Side-chain changes in a minibinder against a Bacteroidales peptidyl-prolyl cis-trans isomerase

The target was a peptidyl-prolyl cis-trans isomerase from Bacteroidales.

Target sequence: MSKKTEYLQKNADFLAALRKEEDIKELPCGVFYRIVAEGKGVSRQPNIRSVVSVHYTGTLINGRIFDDTRRIKCPAAFRLKDVITGWQIALPRMHVGDRWIIYIPSEAGYGKRAIGQIPGNSTLIFDVELLSIA

Starting binder sequence: MSEEELVEALVEEIQREYIRQAKAAGRLLSPEESRELIFDVMKEIMKKYGVPSMETDASRKIRTRALSFQAKYHKREEEEALRHGPQ

Computed backbone of the complex, before any changes:
């Protein structure tokens, strides 16, 4: 088994194991999430056209951090229609103030293409805090 | 070309194209239109050069700088419009 095929299988195995956990919730396209914290009261939700401000930490299944707005103490702003499919699926279901861990299969992320520190076929794990909707 | 040189080059191209399109509108854009425009320009130019929308130091640096530029430029345009109002 090639190293590429082995890595693909490791990522698939991670998601299969994750699906069995009690506090994991499932979304379309094989996206999963876990709630870390909920915002107070009835808060706004973004839609696909929203610009959001978030703090996030992105990691691979081996724990390697590939991006971390909290380390640099600077939130990032994104227009949701421009982000990866996994975020487009998950974030509109969040309310302002929510903090989720979102698990994104490579098909809803960057697919087979290696990008920066992220190998091809990577599951992306994002600890996302939705701070505001512009 | 180093990553920093790439970031700088793309930021400059984004700024130049944003200004070109903002001026081509022939009127003062609303804050919302100005923000939509910088996102459209970023998307086009970053896609052209294969820079992903998220998850790299380069894309984050480009986005942060482009958004800061857009806010500052638009504020200046609003102030200029007030100074050169109807005679």

Every structure and every effect on binding described here was a computational prediction, not a measurement.

Mutant 1. The starting binder was the first template, the best design so far against which a mutant was judged. The change p.Phe39Val shortened a residue of its second helix whose ring lay against target Val51, Phe78 and Arg79. Predicted affinity was far lower, and the complex could not be modelled reliably. In this template, valine probably supplied too little nonpolar surface to replace the ring.

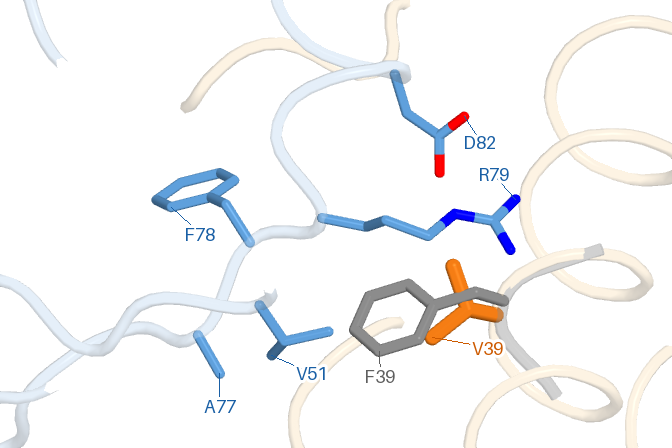
The change p.Phe39Val, laid onto the template's pose, with the old side chain gray, the new one orange, and target residues including Val51, Phe78 and Arg79 blue. These views use one predicted model apiece and draw its polar contacts as dashes; the text follows the consensus of the predictions, so the two can differ.

Mutant 2. Two sites were altered in p.Met54Phe + p.Arg63Met. Met54, in a binder loop, nestled among target Phe78, Val83, Trp87 and Phe126, its backbone hydrogen-bonded to Tyr110. Arg63, in the binder's third helix, touched target Phe78 and hydrogen-bonded to the backbone of Ala77. The pair came out far behind in the prediction, with no dependable placement on the target. A rigid ring may have crowded the pocket, or the arginine's hydrogen bond may have been missed; the effects could not be separated.

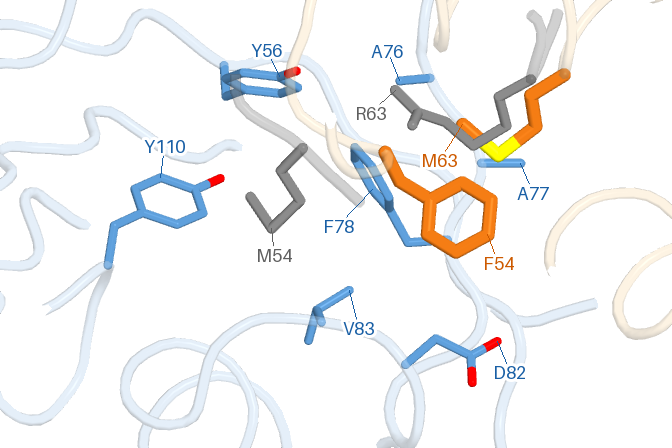
The changes p.Met54Phe + p.Arg63Met, with target Ala77, Phe78, Val83 and Tyr110.

Mutant 3. With p.Phe39Leu, a branched aliphatic side chain replaced the binder ring that covered target Val51, Phe78 and Arg79. The mutant had much lower predicted affinity, and the template stood. Its bound arrangement was uncertain, but the result suggested that hydrophobic character alone could not substitute for phenylalanine's size and shape in this setting.

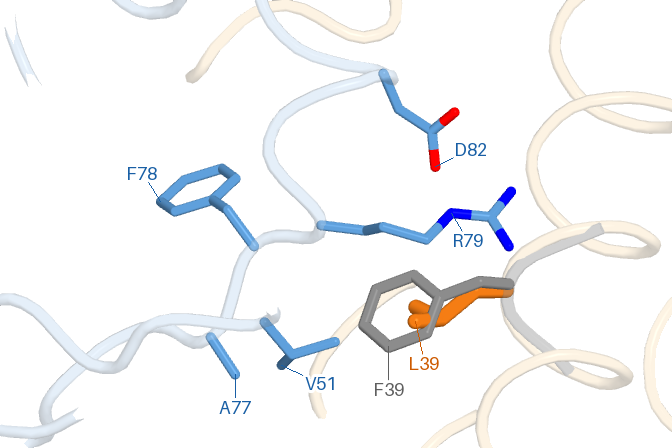
The change p.Phe39Leu, laid onto the template's pose beside target Val51, Phe78 and Arg79.

Mutant 4. The change p.Met54Trp put an indole where the binder's methionine met target Phe78, Val83, Trp87 and Phe126. In the prediction it fell far behind, and no credible complex emerged. Methionine is slender and flexible, and it probably fitted between the target's aromatic rings in a way that bulky tryptophan could not.

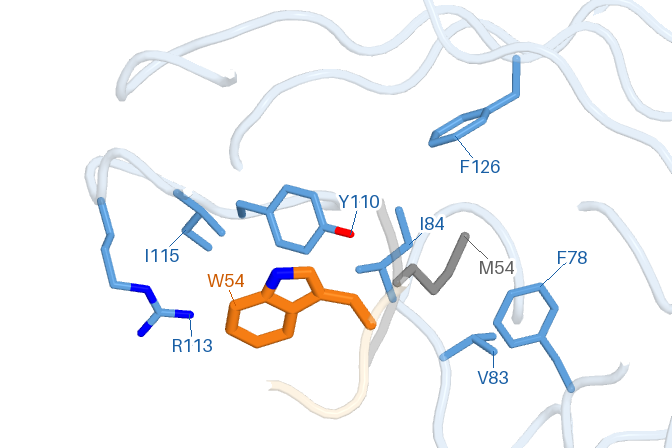
The change p.Met54Trp, with target Phe78, Val83, Tyr110 and Phe126.

Mutant 5. In the same binder loop, p.Ser53Leu replaced a serine that hydrogen-bonded to the backbone of target Asp82. Predicted affinity was far higher, and this mutant became the template. Leu53 rested against Asp82, suggesting that the added buried surface outweighed the hydrogen bond. Charges also shifted: binder Asp57 no longer sat near target Asp67, while binder Glu55 now did, and binder Arg60 lost both its salt bridge to Asp67 and its proximity to the like-charged target Arg71.

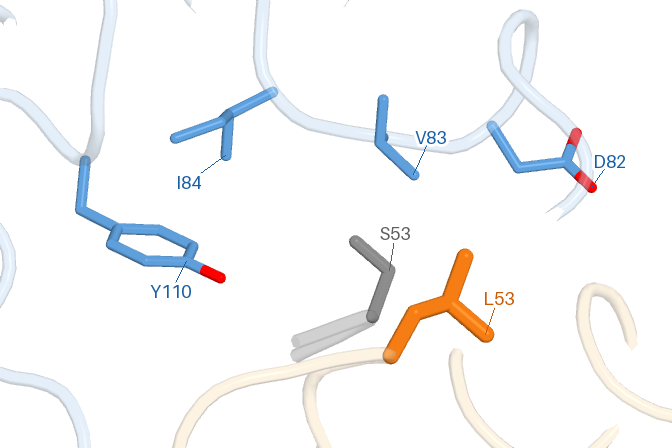
The change p.Ser53Leu, with target Asp82, Val83, Ile84 and Tyr110.

Mutant 6. The change p.Lys43His altered a lysine in the binder's second helix that formed a salt bridge with target Asp82. It came out behind the new template in the prediction and was dropped. His43 still touched Asp82, but without the salt bridge. Being shorter and mostly uncharged at neutral pH, histidine was presumably a poorer partner for the carboxylate.

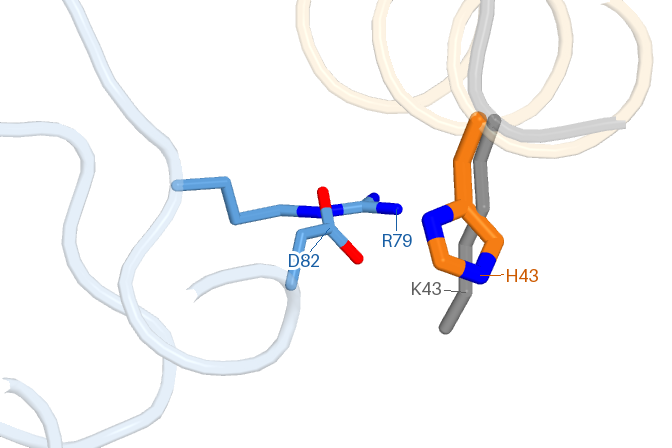
The change p.Lys43His, with target Arg79 and Asp82.

Mutant 7. In p.Phe39Gln, a polar amide took the place of the binder ring lying on target Val51, Phe78 and Arg79. Predicted affinity dropped steeply, and the new contacts could not be established. Burying an amide carries a desolvation cost, which this largely nonpolar patch probably did not repay.

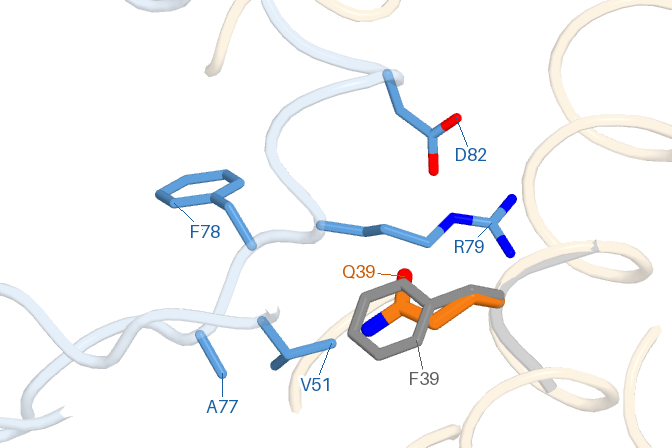
The change p.Phe39Gln, laid onto the template's pose beside target Val51, Phe78 and Arg79.

Mutant 8. The change p.Glu55Phe replaced a binder loop glutamate that contacted target Phe66, Tyr110, Ile118 and Phe126, hydrogen-bonded to Tyr110, and lay near the like charge of Asp67. The prediction placed it far behind the template and yielded no trustworthy bound structure. Although the surroundings were rich in aromatic residues, there may have been too little room for another ring.

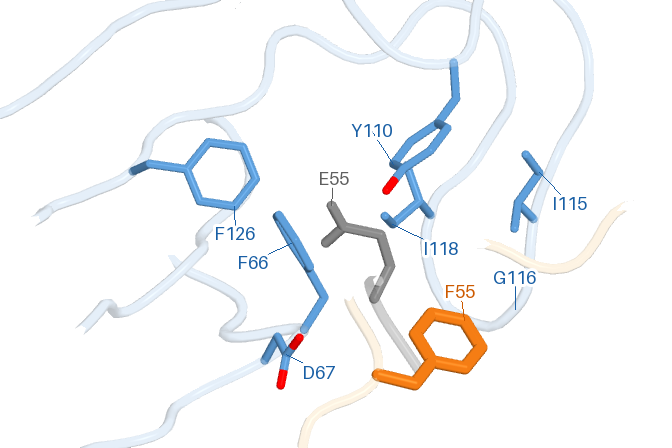
The change p.Glu55Phe, with target Phe66, Asp67, Tyr110, Ile118 and Phe126.

Mutant 9. The combination p.Phe39Glu + p.Met54Phe altered both the binder ring on target Val51, Phe78 and Arg79 and the methionine on target Phe78, Val83 and Trp87. Far lower predicted affinity resulted, with no settled binding geometry. A charge on a nonpolar patch and a ring in the methionine's pocket were both plausible causes, though neither was tested alone.

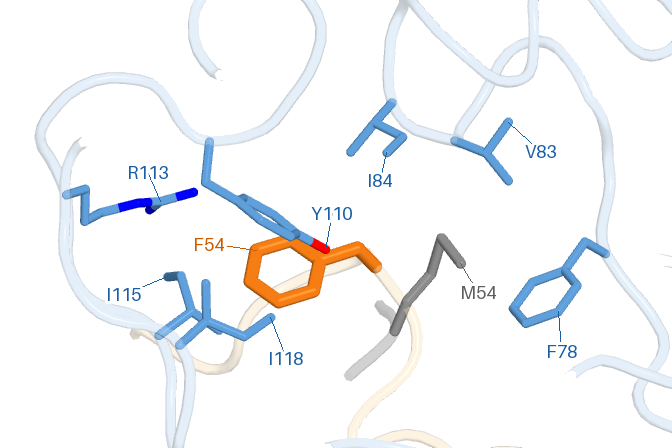
The p.Met54Phe change of this pair, laid onto the template's pose near target Phe78, Val83 and Tyr110.

Mutant 10. The changes p.Arg35Leu + p.Phe39Val lay a turn apart on the binder's second helix. Arg35 had only grazed target Ala134, while Phe39 covered target Val51, Phe78 and Arg79. The mutant came out ahead in the prediction, and both changes entered the template. Leu35 met target Val51, and Val39 kept the ring's partners and added target Ala77. Binder Glu32 reached target Ala134 and binder Glu36 reached Val51, although binder Asp40 neared the like-charged target Asp82. Binder Glu55 drew away from target Phe66 and Asp67. Since the same valine had fared badly in mutant 1, Leu35 may have made up the missing nonpolar surface. However, Leu53 was now present too, and Leu35 was never tested separately.

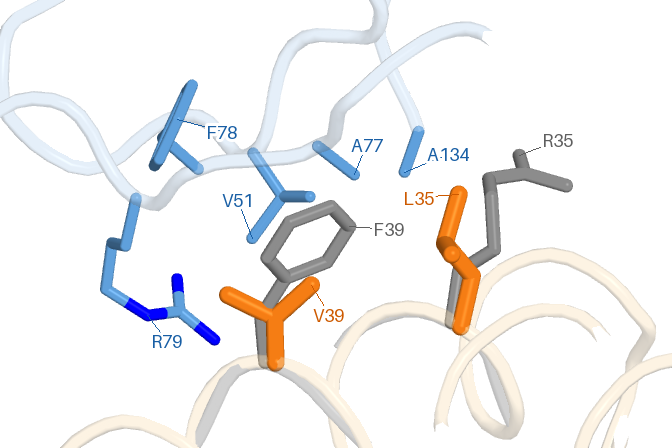
The changes p.Arg35Leu + p.Phe39Val, with the old binder laid onto the new pose near target Val51, Ala77, Phe78, Arg79 and Ala134.

Mutant 11. On the binder's third helix, p.Leu67Lys introduced a charge where leucine had leaned on target Ala76 and Ala77. Predicted affinity was far lower, and the binder could not be placed with confidence. Alanine side chains offer nothing to pair with an ammonium group, so the site probably needed a nonpolar partner.

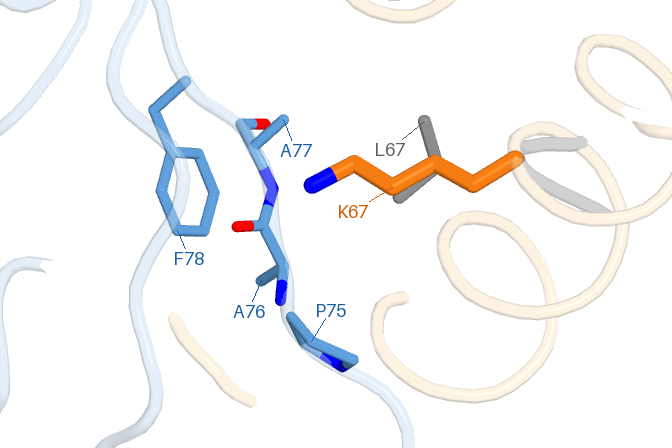
The change p.Leu67Lys, laid onto the template's pose beside target Pro75, Ala76, Ala77 and Phe78.

Mutant 12. In p.Glu32Val + p.Arg63Tyr, the binder's glutamate had touched target Ala134. Its arginine, in this template, hydrogen-bonded to target Tyr56, formed a salt bridge with Asp67 and lay against Phe78. The pair trailed far behind in the prediction, leaving no reliable contacts to inspect. Loss of the arginine's polar network seemed the likelier cause, but the change at position 32 could not be excluded.

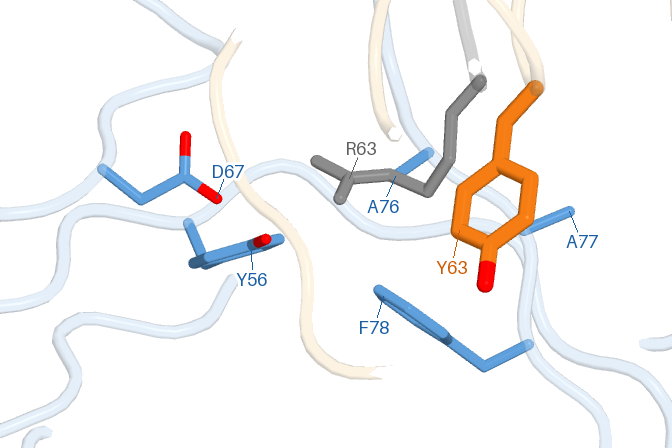
The p.Arg63Tyr change of this pair, with target Tyr56, Asp67 and Phe78.

Mutant 13. Both parts of p.Thr64Lys + p.Leu67Val fell in the binder's third helix, where Thr64 touched target Ile72 and Cys74, and Leu67 touched target Ala76 and Ala77. Predicted affinity was much lower. Lys64 retained only Cys74, Val67 made no consistent contact, and binder Arg60 shifted from target Ile72 to Asp67. The helix apparently lost nonpolar packing, though each change's share remained unknown.

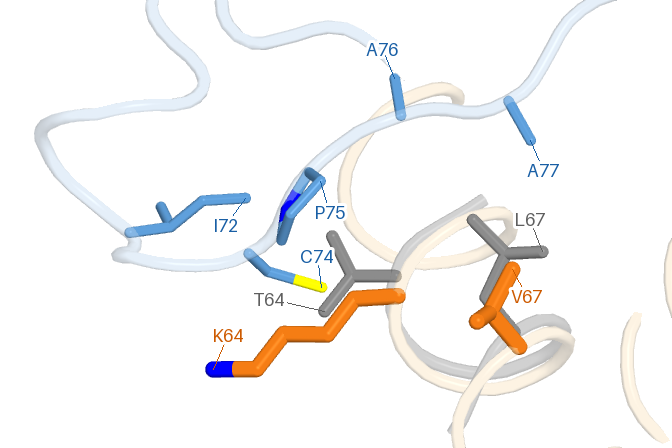
The changes p.Thr64Lys + p.Leu67Val, with target Ile72, Cys74, Ala76 and Ala77.

Mutant 14. The change p.Glu32Asp shortened the acidic side chain in the binder's second helix that touched target Ala134. Predicted affinity was essentially unchanged, and the template was kept. Asp32 still reached Ala134, so length seemed to matter little here. Binder Glu36 lost its salt bridge to target Arg79 at no evident cost.

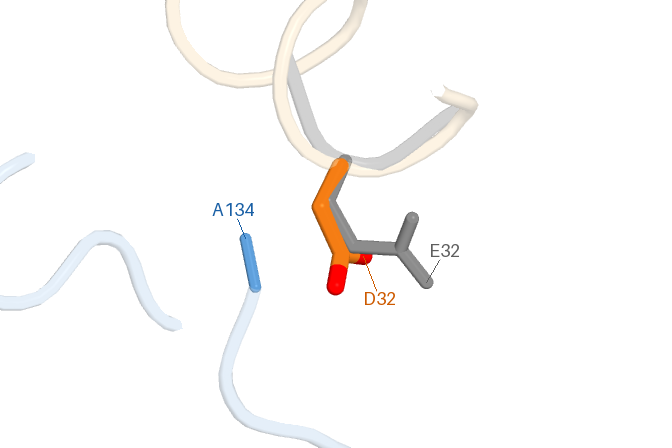
The change p.Glu32Asp, with target Ala134.

Mutant 15. One turn along that helix, p.Glu36Tyr replaced the glutamate that contacted target Val51 and Ala134 and paired with Arg79. This mutant came out far behind in the prediction. Tyr36 kept Val51 and Ala134 and hydrogen-bonded to the latter's backbone, but lacked the salt bridge. Because mutant 14 had tolerated losing that bridge, the contacts did not fully explain the result; added bulk or the missing negative charge may have mattered.

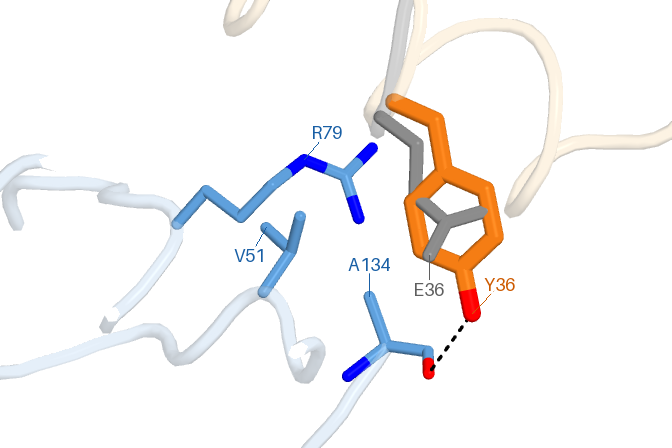
The change p.Glu36Tyr, with target Val51, Arg79 and Ala134.

Mutant 16. With p.Glu55Gly, glycine replaced the binder loop residue that hydrogen-bonded to target Tyr110 and lay against Tyr110 and Ile118. Predicted affinity was higher, making this the template. The Gly55 backbone hydrogen-bonded to target Asp67. Nearby, binder Leu53 reached target Phe78, the Met54 backbone regained its hydrogen bond to target Tyr110, and binder Thr56 met target Ile115. Removing the long acidic side chain probably let the whole loop settle more closely.

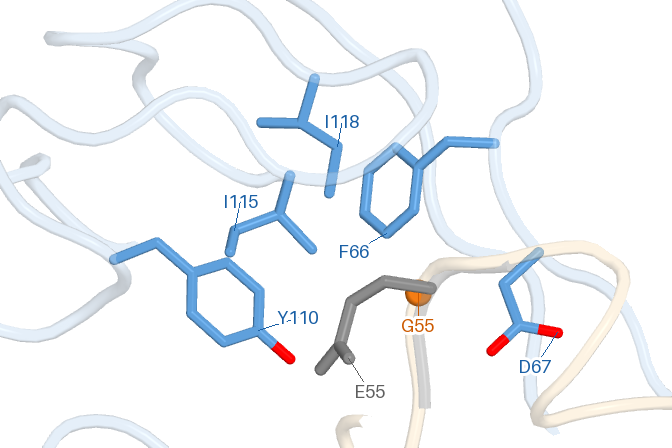
The change p.Glu55Gly, with target Asp67, Tyr110, Ile115 and Ile118.

Mutant 17. The change p.Gly55Val added a small branched side chain where the binder had made only a backbone hydrogen bond to target Asp67. It came out about level in the prediction, so glycine stayed. Val55 kept that bond and touched target Phe66, Tyr110, Ile115 and Ile118, while binder Arg60 formed a salt bridge with Asp67. Binder Met54 gained target Tyr56 but lost Val83 and the bond to Tyr110, and binder Leu53 left target Phe78. Gains and losses appeared to cancel.

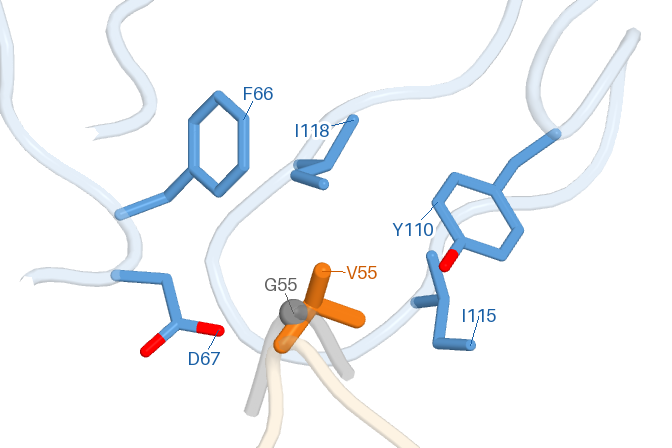
The change p.Gly55Val, with target Phe66, Asp67, Tyr110, Ile115 and Ile118.

The best design overall was mutant 16, which carried p.Arg35Leu + p.Phe39Val + p.Ser53Leu + p.Glu55Gly. Its predicted affinity was far higher than the starting binder's, and its interface was modelled with confidence.

Final binder sequence: MSEEELVEALVEEIQREYIRQAKAAGRLLSPEESLELIVDVMKEIMKKYGVPLMGTDASRKIRTRALSFQAKYHKREEEEALRHGPQ

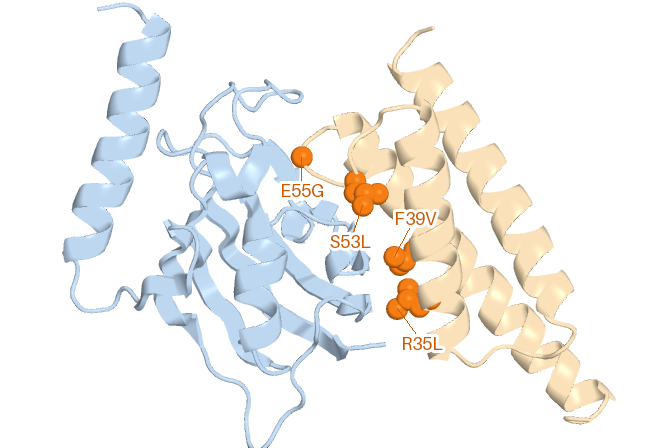
The whole final complex, with the target pale blue, the binder pale orange, and side chains that differ from the start as orange spheres.

The predictions favored a binder loop fitted closely to the target's aromatic pocket: leucine at 53 against target Phe78 and Asp82, flexible methionine at 54 among target Phe78, Val83, Trp87 and Phe126, and glycine or valine at 55, with its backbone bonded to target Asp67. On the second helix they favored nonpolar cover for the patch around target Val51 and Phe78, given by Phe39 or, better in the Leu53 template, by Leu35 with Val39. Beside it, binder Glu36 and Asp40 complemented target Arg79, and binder Lys43 complemented target Asp82. On the third helix they favored keeping Arg63 against target Tyr56 and Asp67 and Thr64 against target Ile72 and Cys74, although both were varied only in pairs, and Leu67 against target Ala76 and Ala77. They disfavored aromatic rings at binder positions 36, 54 and 55, histidine at 43, lysine at 67, and polar residues at 39, as well as a smaller residue there without supporting changes.